Scientist: The target is the bacterial UPF0225 protein TOL_2899: MTGICSEQPCPCQSGLAYEQCCKPCHEGIAPSAEALMRSRYSAFVNQDAAYLLRTWHTDTRPPSLPMDGKTQWFGLTILSSEEQEDDGVVSFRARFCEDGEWCELDERSIFKRLDGQWYYVDGNASFTPMKLGRNDPCPCGSGSKWKKCCG

The starting design is a 75-residue minibinder: QIHVIALLVFLQQLRNKFGPNFDDIDVSQLSKKQRKTFDYLIEKGGEKRLKELYKMRSKGPAYEAMALQFLKDIQ

This is the structural model for those sequences.
């Protein structure tokens, strides 16, 4: 695990510190589909490909996951979360920046629990480019204007 | 040069219009700008590799990472 201090707010924006939110999942087993989704988001922020691959359902797991760390992720919003027995569905929104260009990702993700562990199976993602004006709210969720926060 | 967000949006537009099977893409229905982008990606990355990226089930942040790597390899 690199790039995330245990005492910092969790990147998944649950409102908890990393050590009280996604760190237990990274070191063990996520207790729900939503917890797994949050912990996988934090793993993308931290470039933890090993966690992402080991929590990926074998039927859909890619053979490798290249991560070079240049993409910046600015928040996660869980839009809905539903579980029934060993099936889970989580819809979320995340925002990222690459080379000064912004994009919003919306995904409906499907999860399966096997032998007491949740796995990411697949998702239906859409990507929507964003334009940020200097006076727009910062995508990080601070409530400050873009130009006075992350801009 | 193509930015990763442009690639993601472009592939999304193709999947929305022609579906998930790369072989169903009808290049005669692409706009001139779309055709220029398509031809560039084929020329630089090869049809096989573009087809693999296109057919890959959407995986949100992982898909962005793989698209970014594709561009780094060809540009």
């Amino acid at each position: 695990m690199t790039g995330i201090c245990s005492e910092q707010p969790c990147p998944c924006q649950s409102g908890l510190a990393y050590e009280q939110c996604c760190k237990p999942c990274h070191e063990g087993i996520a207790p729900s589909a939503e917890a797994l989704m949050r912990s996988r988001y934090s793993a993308f922020v931290n470039q933890d490909a090993a966690y992402l691959l080991r929590t990926w359902h074998t039927d859909t797991r890619p053979p490798s996951l290249p991560m070079d760390g240049k993409t910046q992720w600015f928040g996660l919003t869980i839009l809905s979360s539903e579980e029934q027995e060993d099936d889970g569905v989580v819809s979320f929104r995340a925002r990222f920046c690459e080379d000064g260009e912004w994009c919003e990702l919306d995904e409906r993700s499907i999860f399966k629990r096997l032998d007491g562990q949740w796995y990411y199976v697949d998702g239906n993602a859409s990507f929507t480019p964003m334009k940020l004006g200097r006076n727009d709210p910062c995508p990080c969720g601070s409530g400050s204007k873009w130009k006075k926060c992350c801009g | 040069q193509i930015h990763v967000i442009a690639l993601l949006v472009f592939l999304q537009q193709l999947r929305n219009k022609f579906g998930p099977n790369f072989d169903d893409i009808d290049v005669s229905q692409l706009s001139k700008k779309q055709r220029k982008t398509f031809d560039y990606l084929i020329e630089k990355g090869g049809e096989k590799r573009l087809k693999e990226l296109y057919k890959m089930r959407s995986k949100g942040p992982a898909y962005e990472a793989m698209a970014l790597q594709f561009l780094k390899d060809i540009q």

Where do they meet?

Colleague: The binder's first helix lies on target strands carrying F96, C103 and F127. Its fourth helix reaches target F44, W56 and W73, with the target's acidic D68, E98 and D122 around the site. Every structure and effect on binding we discuss is computed, not measured.

Scientist: What does A62I in the binder do?

Colleague: It ranks worse. Alanine rests against target F44 and W56. Isoleucine also reaches target L52 and L65, but binder M66 loses target P62, so the extra bulk may unsettle the helix.

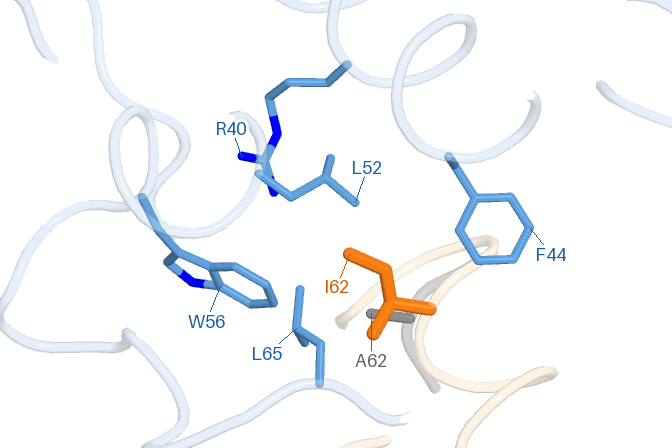
A62I near target F44, L52, W56 and L65, with the old side chain gray, the new one orange and target residues blue. Dashes in these pictures mark polar contacts in a single prediction; some don't hold up in repeat predictions, and the text doesn't count them.

Scientist: And Q12W with R57H?

Colleague: That variant ranks far worse. Tryptophan still touches target S126 but loses glutamine's hydrogen bond to the target F127 backbone. Histidine gives up arginine's contact with target T60 and salt bridge to D122. Either mutation could be responsible.

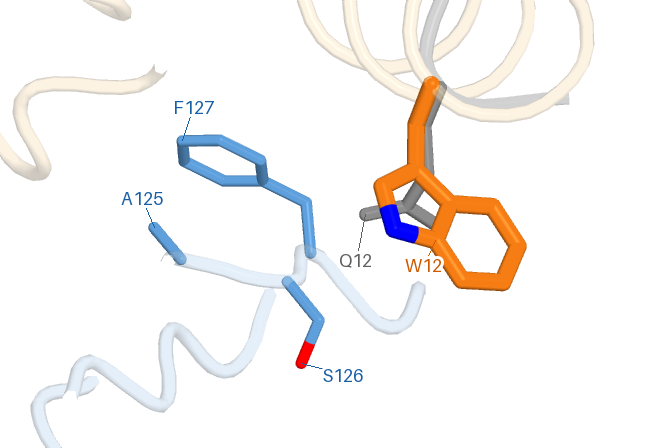
Q12W beside target A125, S126 and F127.

Scientist: How about H3D with G60V?

Colleague: It comes out far behind, with no reliable placement on the target. Binder H3 and G60 originally hydrogen-bond to target E98 and E107, respectively. Aspartate may be repelled by the nearby glutamates, while valine may crowd the start of the fourth helix.

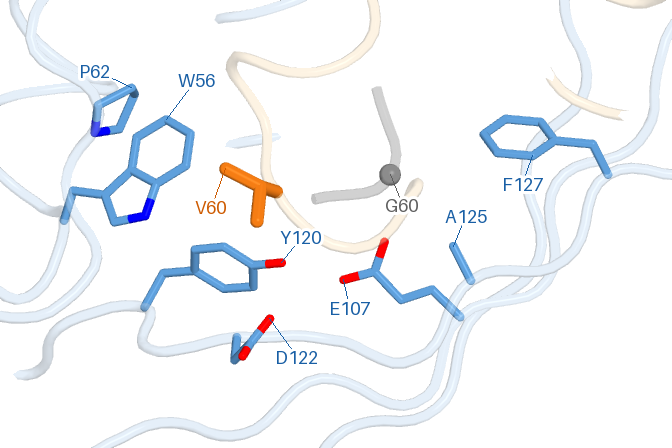
G60V laid onto the earlier pose, near target W56, E107 and Y120.

Scientist: What happens with E64V?

Colleague: It is predicted to bind better and becomes the working design. Glutamate hydrogen-bonds to target T71 but sits near the like charge of E98. Valine nestles among target W73, F96 and F127, plausibly relieving repulsion while covering aromatic surface.

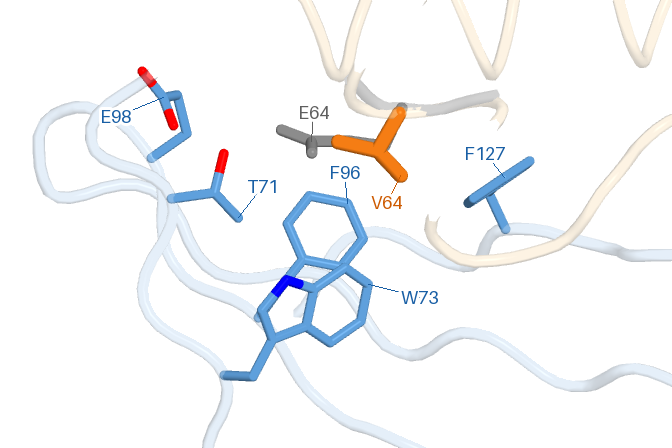
E64V among target T71, W73, F96, E98 and F127.

Scientist: On that background, Q12L with P61L?

Colleague: The pair ranks much lower. Binder L12 touches target F127 but cannot hydrogen-bond to its backbone as glutamine does. L61 adds target Y41 and F92 to proline's contacts, yet the first helix loses target W102 and P129. Extra packing in one place may cost fit in another.

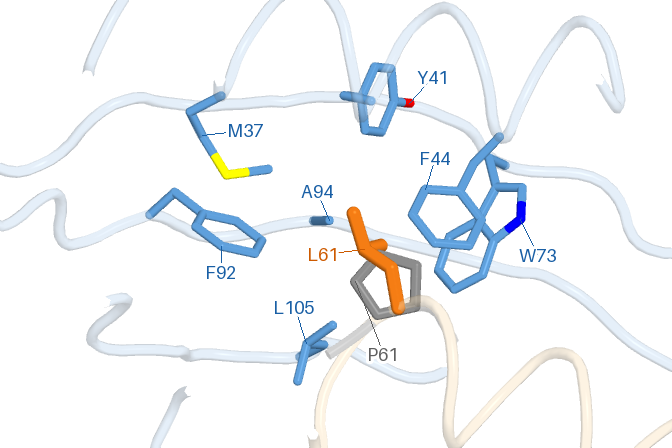
P61L among target Y41, F44, W73, F92 and L105.

Scientist: What about H3K and A65S?

Colleague: The ranking is about the same, so neither is kept. Lysine exchanges a hydrogen bond to the target E98 backbone for a salt bridge with D99, perhaps an even trade. Serine, like alanine, only grazes target L65, P66 and M67.

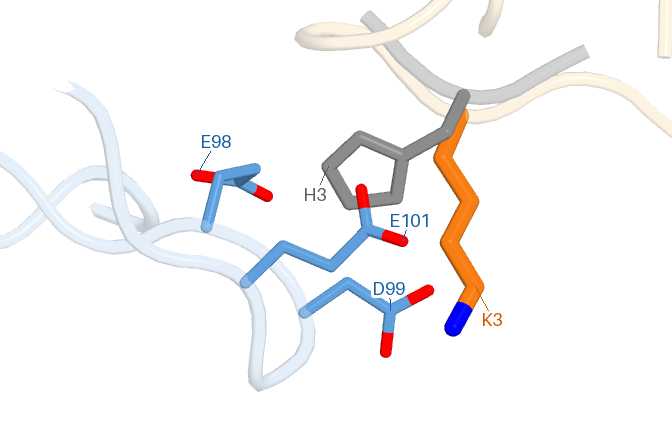
H3K beside target E98, D99 and E101.

Scientist: And I5H with K72Y?

Colleague: This one is predicted to bind far worse. Histidine hydrogen-bonds to target E101 but loses isoleucine's contacts with F96, W102 and P129. Tyrosine leans on target K70 in place of lysine's salt bridge to D68. Both lost packing and lost charge pairing could matter.

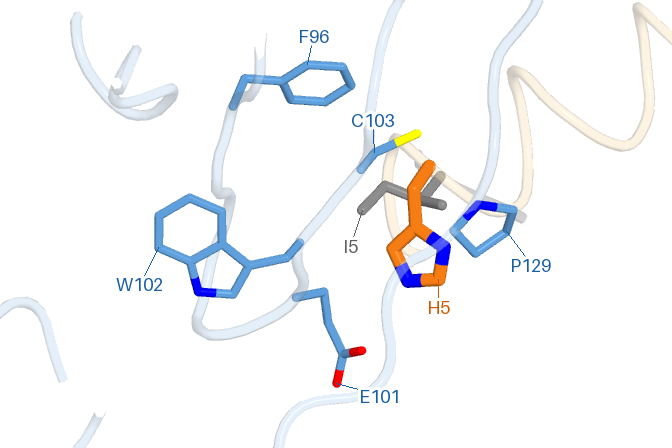
I5H near target F96, E101, W102, C103 and P129.

Scientist: How does H3D with V64K fare?

Colleague: It ranks lower. Aspartate hardly reaches target E101. Lysine gains a salt bridge to target E98 and a hydrogen bond to T71, but leaves W73 and F127. That fits a preference for nonpolar packing at binder position 64, though H3D may contribute.

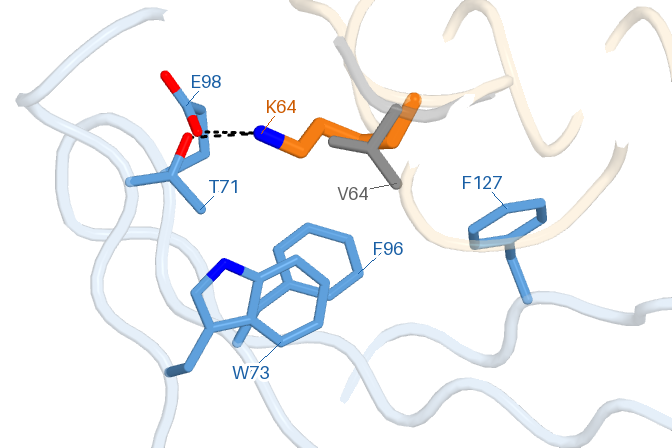
V64K among target T71, W73, F96, E98 and F127.

Scientist: L8W together with P61Q?

Colleague: They fall far behind in the prediction, and the binder shifts. Position 8 loses target F127 and finds no steady partner. Glutamine leaves target W73 and L105 and hydrogen-bonds to R40, suggesting that a polar group suits proline's pocket poorly, though neither mutation is isolated.

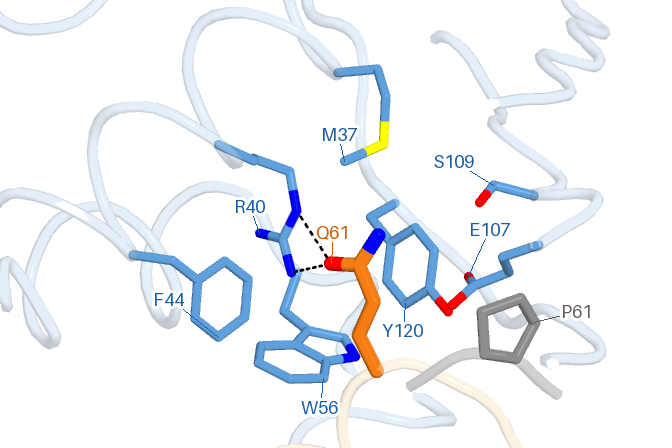
P61Q near target R40, F44, W56 and Y120, with the old binder laid onto the new pose.

Scientist: What does L8G do alone?

Colleague: It ranks far worse, and no dependable bound arrangement emerges. Glycine removes the side chain that meets target F127, and its flexibility may destabilize the first helix.

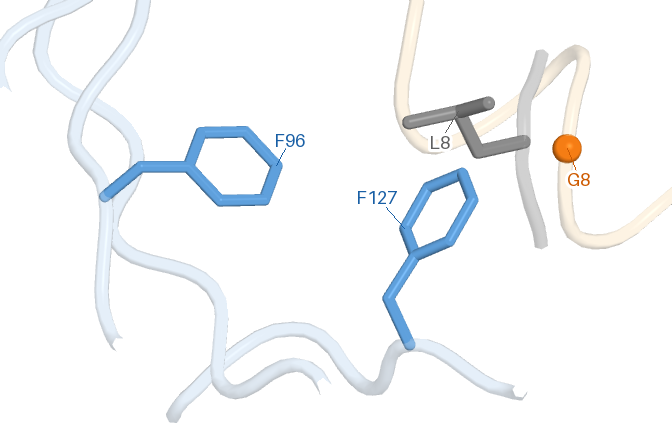
L8G near target F96 and F127.

Scientist: And I5L with K72N?

Colleague: That variant comes out behind. Leucine keeps target F96, E101 and C103 but misses W102 and P129, so branching may matter. Neutral asparagine also forfeits the salt bridge to target D68.

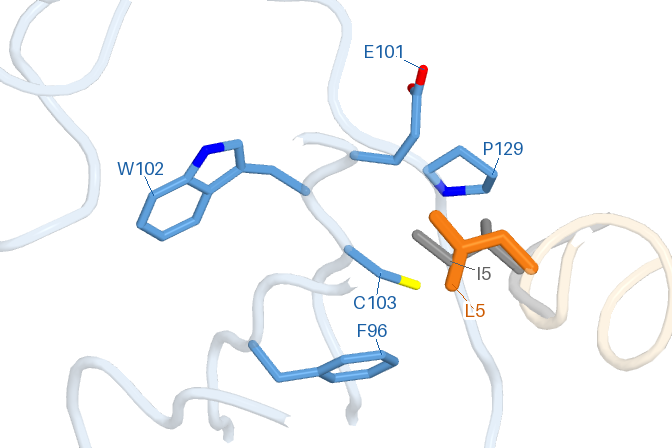
I5L beside target F96, E101, W102, C103 and P129.

Scientist: What about R57S with L68R?

Colleague: The pair ranks higher and joins E64V in the working design. Serine gives up the salt bridge to target D122. At binder position 68, leucine simply touches target E98, whereas arginine forms salt bridges with both D68 and E98. That charge match is a plausible cause, but serine's share is unknown. The first helix also adjusts, with H3 losing its contacts and L8 gaining target F96.

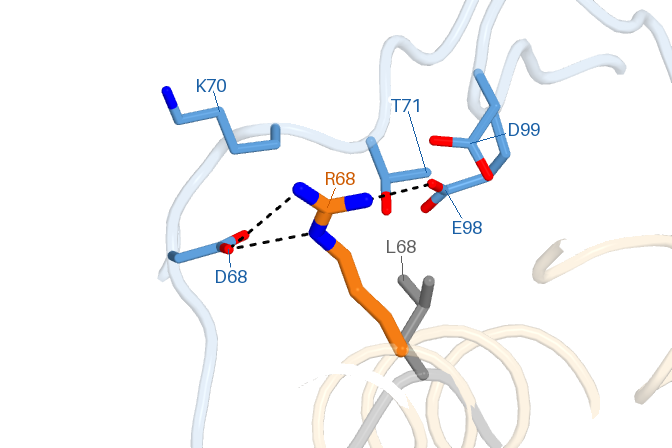
L68R near target D68, K70 and E98.

Scientist: From there, L8A with K72R?

Colleague: The prediction is essentially level, and the working design stays. Alanine loses target F96 but retains F127, while arginine preserves the salt bridge to target D68. Unlike glycine, alanine favors a helix, which may explain why it is tolerated.

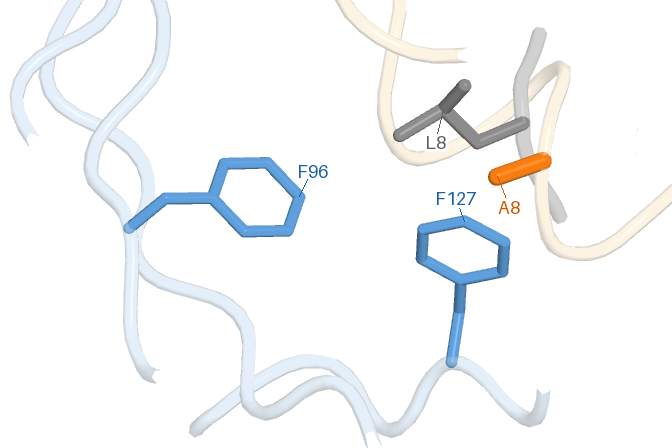
L8A beside target F96 and F127.

Scientist: How about I5L with G60M?

Colleague: Predicted binding is much worse. Leucine loses target F96, E98 and W102. Methionine touches target L105, E107 and F127, but its backbone hydrogen bond moves from E107 to Y120, and binder S58 loses its backbone pairing with target A125. Either region could account for the drop.

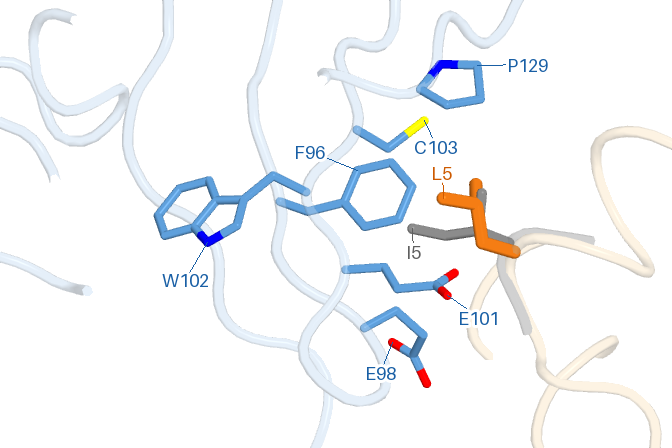
I5L among target F96, E98, W102, C103 and P129.

Scientist: And G60N by itself?

Colleague: It ranks far lower, with no convincing position on the target. Glycine lets the binder backbone hydrogen-bond to target E107. This single mutation suggests that its small size or backbone freedom matters there.

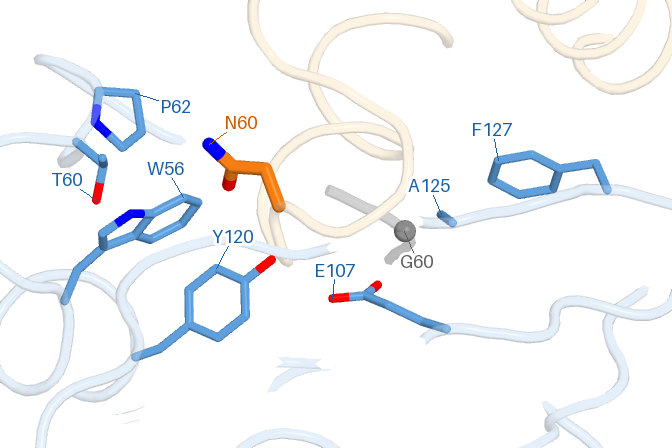
G60N laid onto the earlier pose, near target W56, E107, Y120 and F127.

Scientist: What does P61M do?

Colleague: It ranks about level and is not carried forward. Methionine keeps target F44, W73 and F92 and trades L105 for Y41. The pocket seems to accept another nonpolar shape.

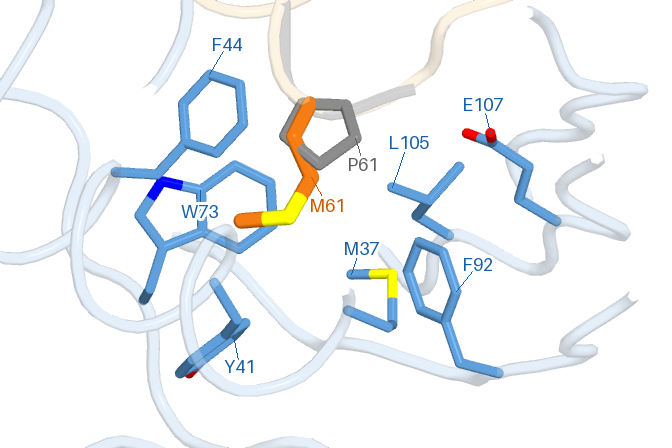
P61M among target Y41, F44, W73, F92 and L105.

Scientist: Q13E with M66F?

Colleague: The ranking hardly moves, so the working design stands. Neither residue at binder position 13 makes steady target contact. Phenylalanine keeps target P62 and L65 and adds P66, but binder M56 loses target W56 and P62. The gains and losses may cancel.

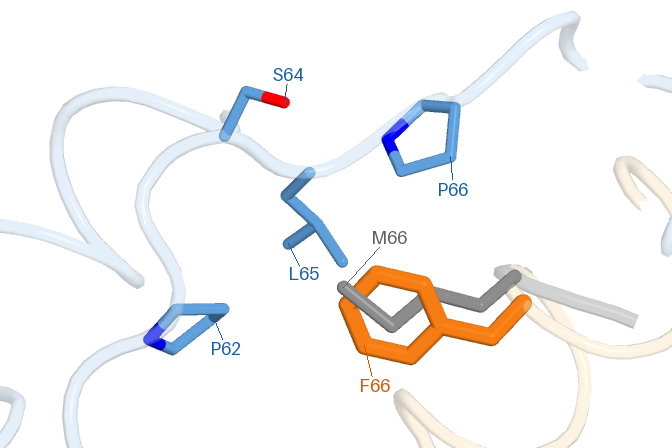
M66F beside target P62, L65 and P66.

Scientist: And G60D with P61L?

Colleague: That variant is predicted to bind worse. Aspartate keeps the backbone hydrogen bond to target E107 and adds a salt bridge to R40, while leucine adds target Y41. These gains don't explain the result, though binder S58 again loses its backbone pairing with target A125.

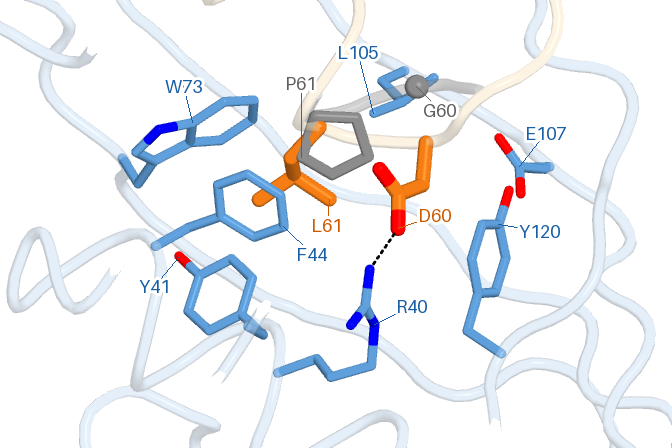
G60D and P61L near target R40, Y41, F44, E107 and Y120.

Scientist: Which design ranks highest overall?

Colleague: The one carrying E64V, R57S and L68R, which ranks far better than the start: QIHVIALLVFLQQLRNKFGPNFDDIDVSQLSKKQRKTFDYLIEKGGEKRLKELYKMSSKGPAYVAMARQFLKDIQ

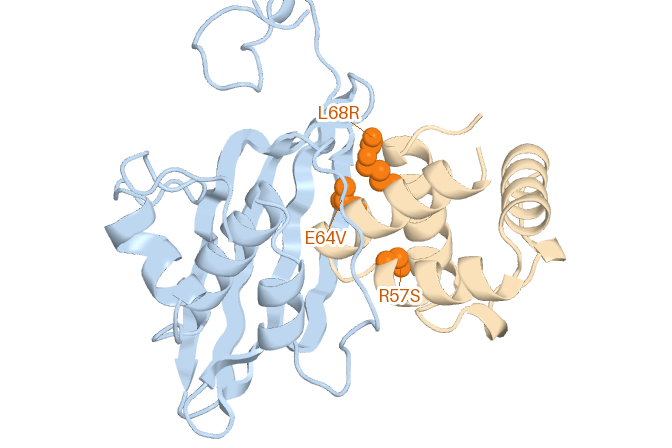
The final complex, with the target pale blue, the binder pale orange and the side chains changed by R57S, E64V and L68R as orange spheres.

Scientist: So what does this target want from a binder?

Colleague: The predictions favor nonpolar packing on its aromatic residues, with positive charge beside its acidic ones. Binder V64 covers target W73, F96 and F127, while proline or methionine at 61 fills the pocket by target F44. Binder R68 pairs with target D68 and E98, supported by lysine or arginine at 72. The start of the fourth helix does best with small residues, glycine at 60 and alanine at 62.

In the first helix, they favor isoleucine at 5 for broad packing, leucine or alanine at 8, and glutamine at 12 for its hydrogen bond to the target F127 backbone. Those preferences, like the ones at 68 and 72, rest mostly on paired mutations and are less certain. The predictions argue against glycine at 8, added bulk at 60 or 62, charge at 64 and probably a polar side chain at 61, even where such changes bring new contacts.